# Reading a Nanobody Interface, One Mutation at a Time

The target is an MmcQ/YjbR family DNA-binding protein from Hyphomicrobiales, possibly one domain of a longer chain. The binder is a nanobody, numbered sequentially along the chain shown. Every structure and every effect on binding here is computed, not measured at the bench.

Target sequence: MTPEDVRRIALELPAATEKSHFGKPDFRVRDRVFATLPEDGNAVVKLTRDQQEMMCAAEPAVFRPVDGGWGKQGWTLVMLAVADEKTLRSVLVTVWRNTAPATLRKAFDLAGGGNRIDVGQRN

Starting binder sequence: QVQLVESGGGVVQPGRSLRLSCAASGSTDRIFIVGWYRQAPGKQRELVASIHRPLDTPNYADSVKGRFTISRDNSKNTMYLQMNSLKPEDTAVYYCYATLDADEDDDEDSDLDYWGQGTQVTVSS

Predicted starting complex, target first:
Amino acid sequence: MTPEDVRRIALELPAATEKSHFGKPDFRVRDRVFATLPEDGNAVVKLTRDQQEMMCAAEPAVFRPVDGGWGKQGWTLVMLAVADEKTLRSVLVTVWRNTAPATLRKAFDLAGGGNRIDVGQRN
Amino acid sequence: QVQLVESGGGVVQPGRSLRLSCAASGSTDRIFIVGWYRQAPGKQRELVASIHRPLDTPNYADSVKGRFTISRDNSKNTMYLQMNSLKPEDTAVYYCYATLDADEDDDEDSDLDYWGQGTQVTVSS
């Protein structure tokens, strides 16, 4: 996968927006950050500690905690070169859900959750 | 919700050094990006250096790479800019800048960008 794939998938999520500072985009829902794109062509996502532990144990080639205190709070590197679309889409929905207001999560779940991207356009 | 106060500006000769400080107060746990901009008279404000969560890696404008170093002391909620080998072209007002990660209490139209008052740096013989 690529940073452009991250942008495409992240911006398909309800109320997701992109903000860029110094050429480094971050992705937000209601201005709360759930993912970022550092310069090295990988992504960083805001997982819970339990999600991070599970994902890093299950797919250690794809997921690795960020070094230091931020990693201990759940911030996790996604190795885009080895991640497939299903994995990237799944983690982006997960971190969007962690961050989105309950009303948006409920609406997303009623619409079929992150697997219904081709069900027609919603403005 | 955040206040930024710069200090450390002054008048120095070319080739000398200065260290700028930016003290943050308020909702500092929500700060996502901190950095320095500068504005010379008659020019647009330009990026100098930044620290970006969650990797906390520094970023620099090409014009200051190798001469300036940004750092952060989280125990004091203070960011620093060490400016070495100063040139007349570095003469500007330097602004501390921060962008916050929103919380649930913010309105959708809330401004999350905060600026300090600025500190003057003058490099002249």
């Amino acid at each position: 996968m690529t940073p452009e794939d991250v942008r495409r998938i992240a911006l398909e999520l309800p109320a997701a927006t992109e903000k860029s500072h110094f050429g480094k985009p971050d992705f937000r829902v209601r201005d709360r950050v759930f993912a970022t794109l550092p310069e090295d062509g990988n992504a960083v996502v805001k997982l819970t500690r339990d999600q991070q532990e599970m994902m890093c144990a299950a797919e250690p080639a794809v997921f690795r905690p960020v070094d230091g205190g931020w990693g201990k709070q759940g911030w996790t590197l996604v190795m885009l070169a080895v991640a497939d679309e299903k994995t990237l889409r799944s983690v982006l929905v997960t971190v969007w859900r962690n961050t989105a207001p309950a009303t948006l999560r409920k609406a997303f779940d009623l619409a079929g959750g992150g697997n219904r991207i081709d069900v027609g356009q919603r403005n | 919700q955040v206040q930024l106060v710069e200090s450390g500006g002054g008048v120095v000769q070319p080739g000398r050094s200065l260290r700028l400080s930016c003290a943050a107060s308020g909702s500092t746990d929500r700060i996502f990006i901190v950095g320095w901009y500068r504005q010379a008279p008659g020019k647009q404000r330009e990026l100098v250096a930044s620290i970006h969560r969650p990797l906390d890696t520094p970023n620099y404008a090409d014009s200051v790479k190798g001469r300036f170093t940004i750092s952060r002391d989280n125990s004091k909620n203070t960011m620093y800019l060490q400016m070495n080998s100063l040139k007349p072209e570095d003469t500007a007002v330097y602004y501390c800048y921060a962008t916050l990660d929103a919380d649930e209490d913010d309105d959708e139209d809330s401004d999350l960008d905060y600026w300090g008052q600025g500190t003057q740096v003058t490099v002249s013989s």

The starting nanobody is modelled across a patch of strands and loops on the target. From CDR1, Phe32 lies against the target's Asp26, Val33, Thr36 and Trp75, and Ile33 against His21. From CDR2, Pro54 meets Val44, Trp70 and Trp75, while Leu55 reaches Pro38, Val44 and Val66. CDR3 is rich in acids, and the target offers it Arg28, Arg30, Lys19 and Lys46.

Each step below tests mutations on the parent sequence, meaning the best design so far. Try to answer each question before reading its result.

## Step 1: L55F and D101W

Leu55, in CDR2, sits on the target's Pro38, Val44 and Val66. Asp101, in CDR3, forms a salt bridge with Lys46, and its side chain hydrogen-bonds to the backbone of Val33. Is the pair L55F and D101W harmful or helpful to the complex with the target?

Result: Helpful, by prediction; the double mutant becomes the parent sequence. The modelled pose shifts. Trp101 now spreads over Val33, Ala35, Thr36, Val44, Val45, Lys46 and Trp75, while Phe55 keeps only Pro38. A likely reason is that a large aromatic side chain suits this mostly nonpolar strand surface better than a charged one, though the two mutations are not separated.

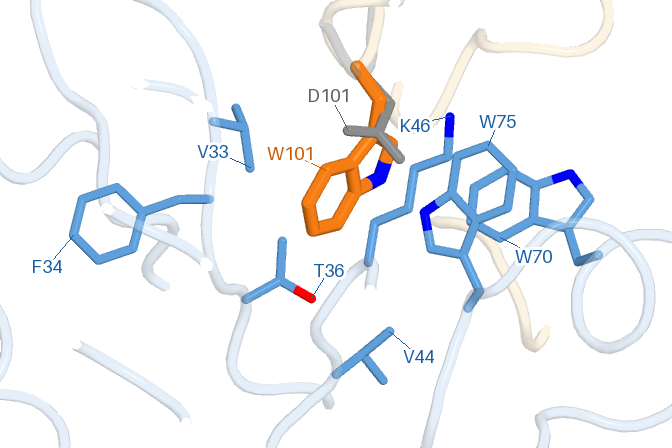
Close-up of D101W, with the old side chain gray, the new one orange and target residues Val33, Phe34, Thr36, Val44, Lys46, Trp70 and Trp75 blue. These views use one predicted model apiece and draw its polar contacts as dashes; the discussion ignores those that don't recur across predictions.

## Step 2: T99D and L112M

Both positions are in CDR3. Thr99 only grazes the target's Arg28, and Leu112 rests on Arg32. Are T99D and L112M tolerated without loss of affinity?

Result: Yes, and predicted affinity improves by a large margin, so both mutations join the parent sequence. Asp99 forms a salt bridge with Arg28, whereas Met112 makes only marginal contact with Asp31 and Arg32. The new pairing of opposite charges is the likelier source of the gain, but the pair is tested only together.

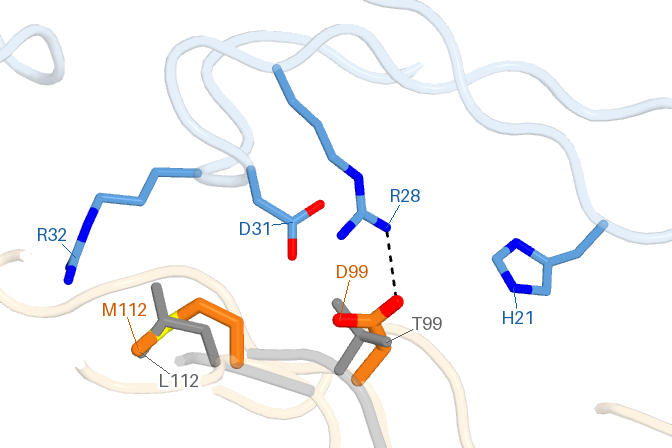
Close-up of T99D and L112M, with target residues His21, Arg28, Asp31 and Arg32.

## Step 3: F32I, A102S and D106S

In CDR1, Phe32 covers the target's Asp26, Val33, Thr36 and Trp70. In CDR3, Ala102 lies on Arg32 and Asp106 sits at the edge of that same arginine. Predict the direction in which F32I, A102S and D106S together shift affinity for the target.

Result: Downward; affinity likely drops sharply, and the parent sequence stays as it is. The model no longer settles on a reliable pose, so no new contacts can be read. Losing the aromatic ring of Phe32 may contribute, but the three mutations cannot be told apart.

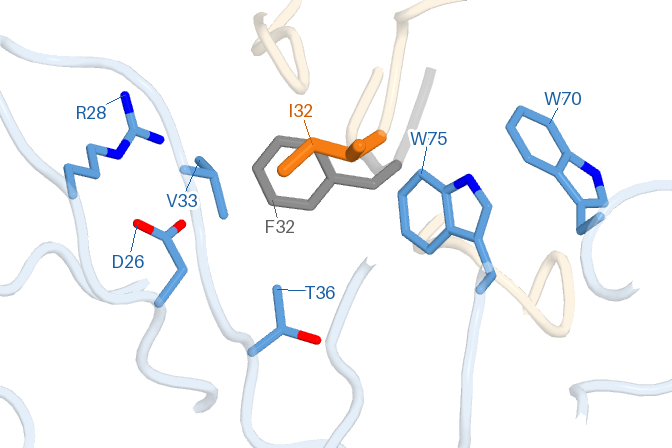
Close-up of F32I, with target residues Asp26, Arg28, Val33, Thr36, Trp70 and Trp75.

## Step 4: H52E and W101D

His52, in CDR2, contacts the target's His21 and Lys24. Trp101 covers a broad strand surface from Val33 to Thr36 and Val44 to Lys46, along with Trp70 and Trp75. Is the pair H52E and W101D harmful or helpful to the complex?

Result: Harmful, with a large predicted loss; the parent sequence is unchanged. The binding pose becomes unreliable in the model. Aspartate is too small and too polar to replace the broad nonpolar contact of Trp101, which may explain much of the loss, though H52E could also contribute.

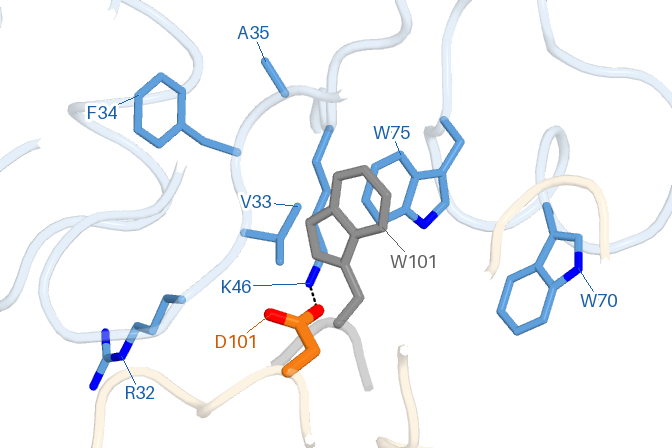
Close-up of W101D, with target residues Arg32, Val33, Phe34, Ala35, Lys46, Trp70 and Trp75.

## Step 5: F32S and D107Y

Phe32 still covers Asp26, Val33, Thr36 and Trp70 of the target. Asp107, in CDR3, hydrogen-bonds to Arg32 through its own backbone. Are F32S and D107Y tolerated without loss of affinity?

Result: No, affinity is lost, and the predicted drop is large. The parent sequence carries on unchanged. No dependable pose emerges. Serine is small and polar, so it probably cannot fill the space of Phe32; the share owed to D107Y is unknown.

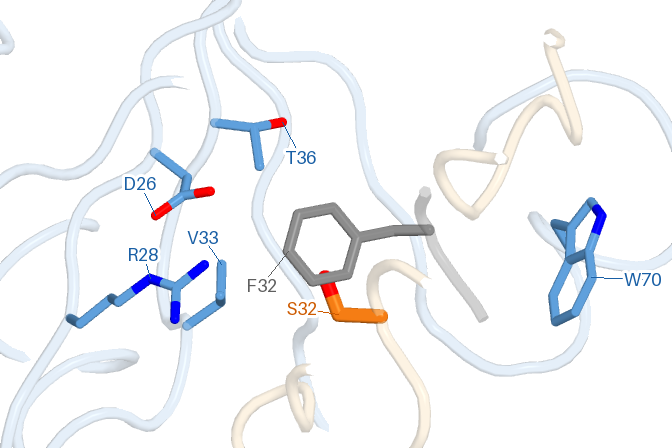
Close-up of F32S, with target residues Asp26, Arg28, Val33, Thr36 and Trp70.

## Step 6: S50I, D99W and D109Y

Ser50, in CDR2, touches the target's Phe22. In CDR3, Asp99 holds its salt bridge with Arg28, and Asp109 sits at the margin of Arg32. Predict the direction in which S50I, D99W and D109Y shift affinity.

Result: Downward; a large drop is expected, and the parent sequence is kept. The modelled complex loses its well-defined pose. Tryptophan carries no negative charge to pair with Arg28, a plausible contributor, but the three mutations are not separated.

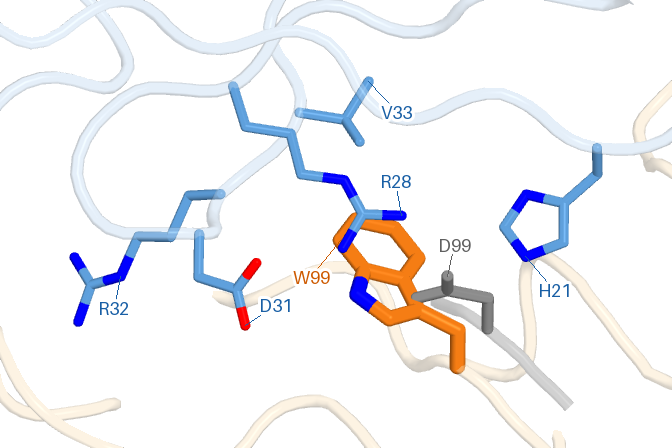
Close-up of D99W, with target residues His21, Arg28, Asp31, Arg32 and Val33.

## Step 7: F32I and H52D

Phe32 has the same contacts as in step 5, and His52 lies on the target's His21 and Lys24. Is the pair F32I and H52D harmful or helpful to the complex?

Result: Harmful, by a large predicted margin; the parent sequence remains. This time the pose is readable. Asp52 gains a salt bridge with Lys24 and a hydrogen bond to His21, yet Ile32 reaches only Val33 and Trp75, and Trp101 loses Thr36 and Trp70. The new polar contacts apparently do not compensate for the reduced nonpolar ones.

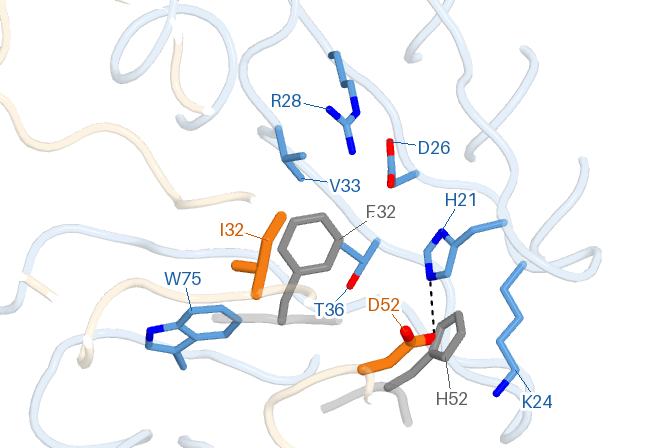
Close-up of F32I and H52D, with target residues His21, Lys24, Asp26, Arg28, Val33, Thr36 and Trp75.

## Step 8: H52Y

This single mutation again replaces His52, which contacts the target's His21 and Lys24. Is H52Y tolerated without loss of affinity?

Result: Yes, and predicted affinity improves, so Tyr52 enters the parent sequence. It turns to different neighbors, hydrogen-bonding to Thr36 and lying against Thr36 and Pro38. Phe55 also gains Val44 and Val66. Tyrosine combines an aromatic ring with a polar hydroxyl, which likely suits this mixed surface.

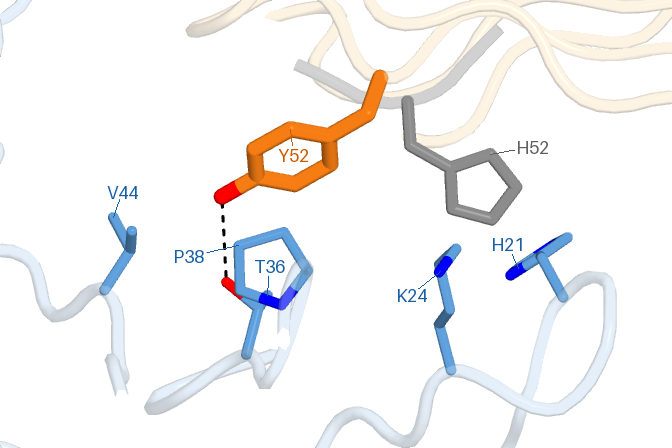
Close-up of H52Y, with target residues His21, Lys24, Thr36, Pro38 and Val44.

## Step 9: S50K, Y52Q and D105Q

Ser50 touches the target's Phe22, Tyr52 engages Thr36 and Pro38, and Asp105, in CDR3, has no steady contact. Predict the direction in which S50K, Y52Q and D105Q shift affinity.

Result: Downward; a large loss is predicted, and the parent sequence stands. Lys50 still meets Phe22, but Gln52 only brushes Thr36, and Phe55 loses Glu39 and Leu77. Glutamine has no aromatic ring to replace tyrosine's, a likely part of the loss, though the mutations come as a set.

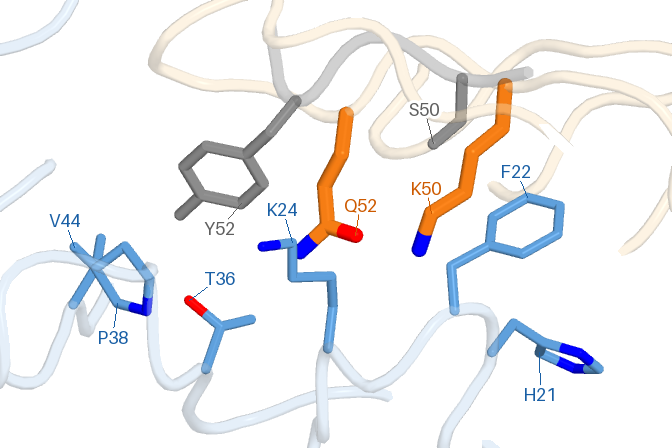
Close-up of S50K and Y52Q, with target residues His21, Phe22, Lys24, Thr36, Pro38 and Val44.

## Step 10: V34I and D111E

Val34, in CDR1, and Asp111, in CDR3, have no steady contact with the target. Is the pair V34I and D111E harmful or helpful?

Result: Neither; predicted to be roughly neutral, and the parent sequence is retained. The new side chains also stay clear of the target. Both swaps preserve chemical character, which fits the small effect.

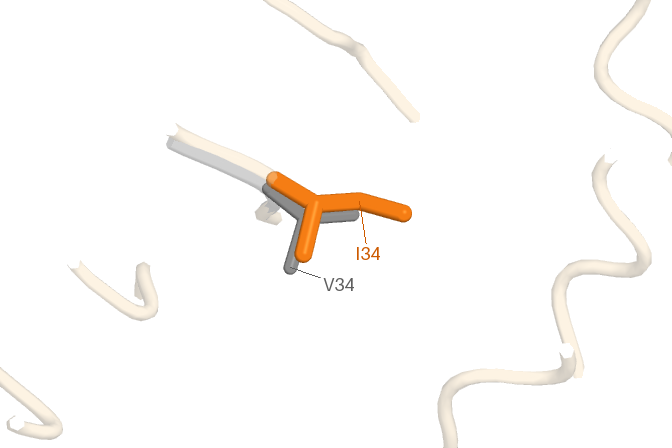
Close-up of V34I, where no target residue is close enough to be drawn.

## Step 11: V34I

Here the CDR1 mutation is tested alone, at a position without steady target contact. Is V34I tolerated without loss of affinity?

Result: Yes, tolerated with predicted affinity about unchanged; it is not carried forward. Ile34 still makes no steady contact, and the one change listed nearby is that Trp101 loses Val45. One aliphatic side chain replacing another away from the target would be expected to matter little.

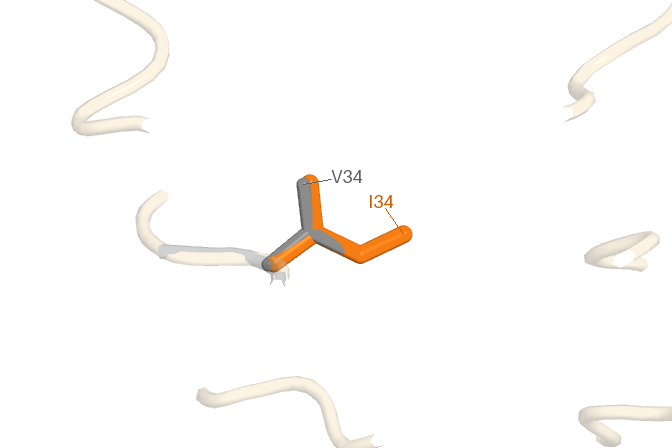
Close-up of V34I on its own, where no target residue is close enough to be drawn.

## Step 12: F55N and L100P

Phe55 now rests on the target's Pro38, Glu39, Val44, Val66 and Leu77. Leu100, in CDR3, barely reaches Val33. Predict the direction in which F55N and L100P shift affinity.

Result: Downward; affinity likely falls a long way, and the parent sequence is kept. Asn55 retains only a faint contact with Pro38, while Pro100 remains marginal at Val33. A small polar side chain likely suits this nonpolar pocket poorly, although L100P is not ruled out as a cause.

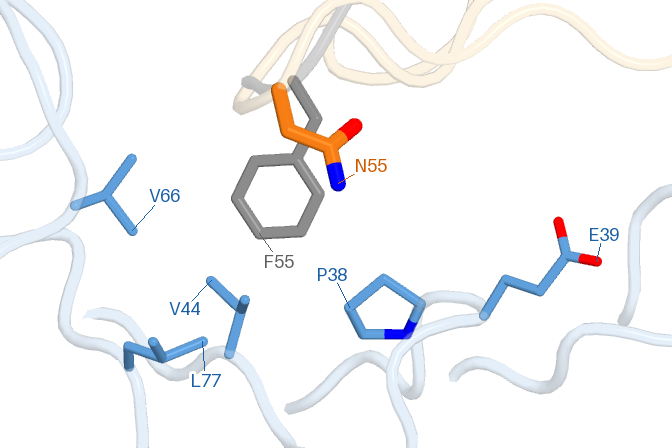
Close-up of F55N, with target residues Pro38, Glu39, Val44, Val66 and Leu77.

## Step 13: I33G

Ile33, in CDR1, lies against the target's His21. Is I33G, tested alone, harmful or helpful to the complex?

Result: Harmful, with a large predicted loss; the parent sequence does not change. The model gives no trustworthy pose. Glycine has no side chain to cover His21, and its flexibility may also unsettle the loop.

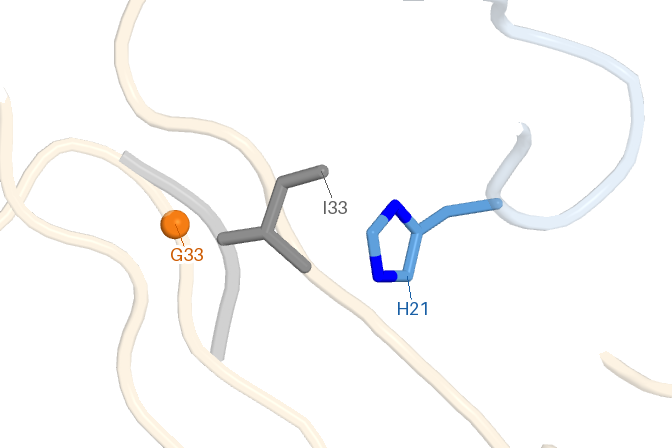
Close-up of I33G, with target residue His21.

## Step 14: F55I and P58R

Phe55 has the contacts described in step 12, and Pro58, also in CDR2, has no steady contact with the target. Are F55I and P58R tolerated without loss of affinity?

Result: Yes, tolerated with predicted affinity about unchanged; the parent sequence keeps Phe55 and Pro58. Ile55 still covers Pro38, Glu39, Val44 and Val66, and Arg58 stays free of the target. Isoleucine is nonpolar and bulky enough, it seems, to do most of phenylalanine's work.

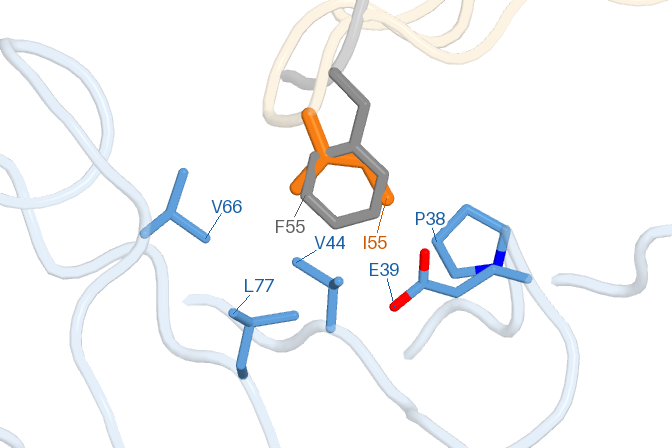
Close-up of F55I, with target residues Pro38, Glu39, Val44, Val66 and Leu77.

## Step 15: D29L, I31V and V34I

All three positions are in CDR1. Asp29 and Ile31 lie at the margin of the target's Trp70, and Val34 has no steady contact. Predict the direction in which D29L, I31V and V34I shift affinity.

Result: Upward; affinity likely rises, and all three mutations enter the parent sequence. Leu29 and Val31 remain marginal at Trp70, Ile34 stays out of contact, and Trp101 gains Val44. These contacts hardly explain the gain. Since V34I alone is neutral in step 11, D29L, I31V or the combination seems responsible.

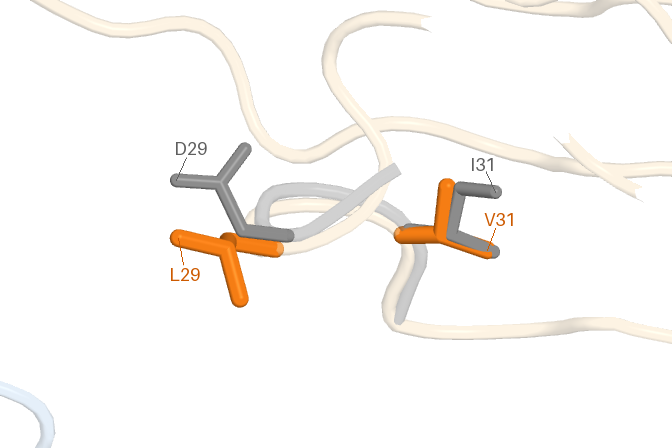
Close-up of D29L and I31V, where no target residue is close enough to be drawn.

## Step 16: P54Y, W101V and E108D

Pro54, in CDR2, lies on the target's Trp70. Trp101 covers Val33, Phe34, Thr36, Val44, Val45, Lys46 and Trp75, and its side chain hydrogen-bonds to the backbone of Val33. Glu108, in CDR3, touches Pro101. Is this trio harmful or helpful?

Result: Harmful, with a large predicted loss, so the parent sequence stays. The pose cannot be modelled with confidence. Valine is nonpolar but much smaller than tryptophan, and it cannot make that hydrogen bond; this may matter, but the trio is not separated.

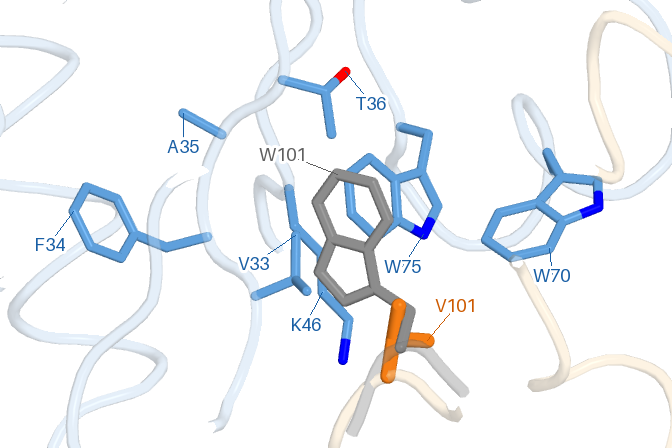
Close-up of W101V, with target residues Val33, Phe34, Ala35, Thr36, Lys46, Trp70 and Trp75.

## Step 17: W101D

Trp101 has the contacts given in step 16. Is W101D, now tested alone, tolerated without loss of affinity?

Result: No, affinity is lost, with a large predicted drop; Trp101 stays in the parent sequence. Again the pose is poorly defined. In this background the single mutation is enough to cause the loss, probably because aspartate gives up the wide aromatic contact.

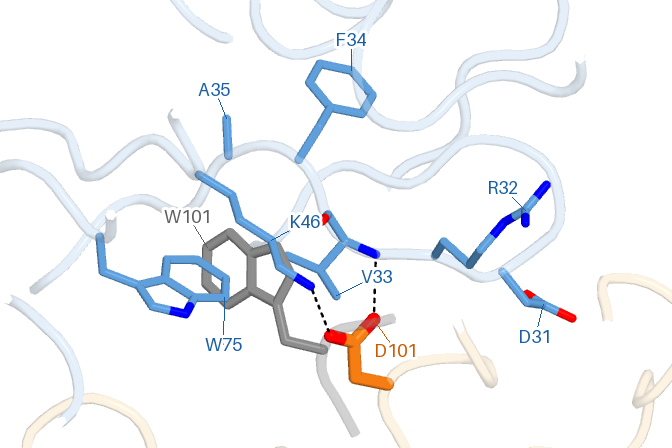
Close-up of W101D on its own, with target residues Asp31, Arg32, Val33, Phe34, Ala35, Lys46 and Trp75.

## Step 18: R53M and P54M

Arg53 and Pro54, neighbors in CDR2, both rest on the target's Trp70. Predict the direction in which R53M and P54M shift affinity.

Result: Downward; a large drop is predicted, and the parent sequence is unchanged. Yet Met53 keeps Trp70, and Met54 adds Val44, Val66 and Trp75. Elsewhere, Trp101 loses its hydrogen bond to the backbone of Val33 and Tyr52 loses Pro38. The contacts do not clearly account for so large a loss.

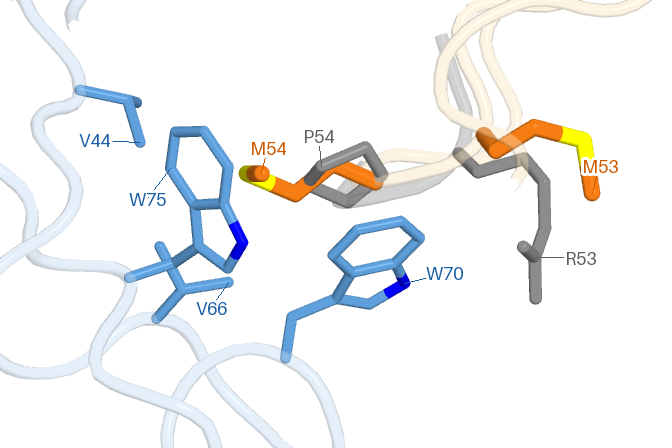
Close-up of R53M and P54M, with target residues Val44, Val66, Trp70 and Trp75.

## The final design

The best design overall is the parent sequence from step 15. It carries D29L, I31V, V34I, H52Y, L55F, T99D, D101W and L112M, and is predicted to bind far better than the start.

Final binder sequence: QVQLVESGGGVVQPGRSLRLSCAASGSTLRVFIIGWYRQAPGKQRELVASIYRPFDTPNYADSVKGRFTISRDNSKNTMYLQMNSLKPEDTAVYYCYADLWADEDDDEDSDMDYWGQGTQVTVSS

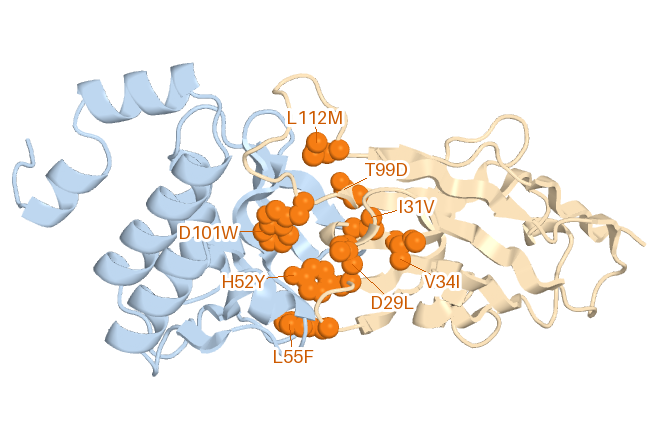
The whole final complex, with the target pale blue, the binder pale orange and the side chains that differ from the start shown as orange spheres.

## What this target wants from a binder

The predictions favor a broad nonpolar core edged with well-placed polar contacts. At its center is binder position 101, where tryptophan covers the target's strands around Val33, Thr36, Val44 and Trp75. Aspartate there is costly even as a single mutation, and valine appears only in a failing trio.

Position 55 wants a bulky nonpolar side chain for Pro38, Val44 and Val66. Phenylalanine and isoleucine look comparable, while asparagine appears in a losing pair. Position 33 needs a real side chain against His21, since glycine alone is harmful. Position 32 appears to favor phenylalanine: isoleucine and serine occur only in losing designs, though always with other mutations.

At position 52, tyrosine is the supported choice, improving on histidine by itself. Glutamate, aspartate and glutamine all appear in losing combinations. At position 99, an acid facing Arg28 looks valuable, but its gain arrived alongside L112M. Arg53 and Pro54 are best kept together over Trp70, for reasons the contacts leave open.

What to avoid, then, is shrinking or charging the nonpolar center, or trusting a new salt bridge to make up for lost packing. One spot remains open to improvement: the binder's Asp113 sits near the target's Asp31, where like charges may repel.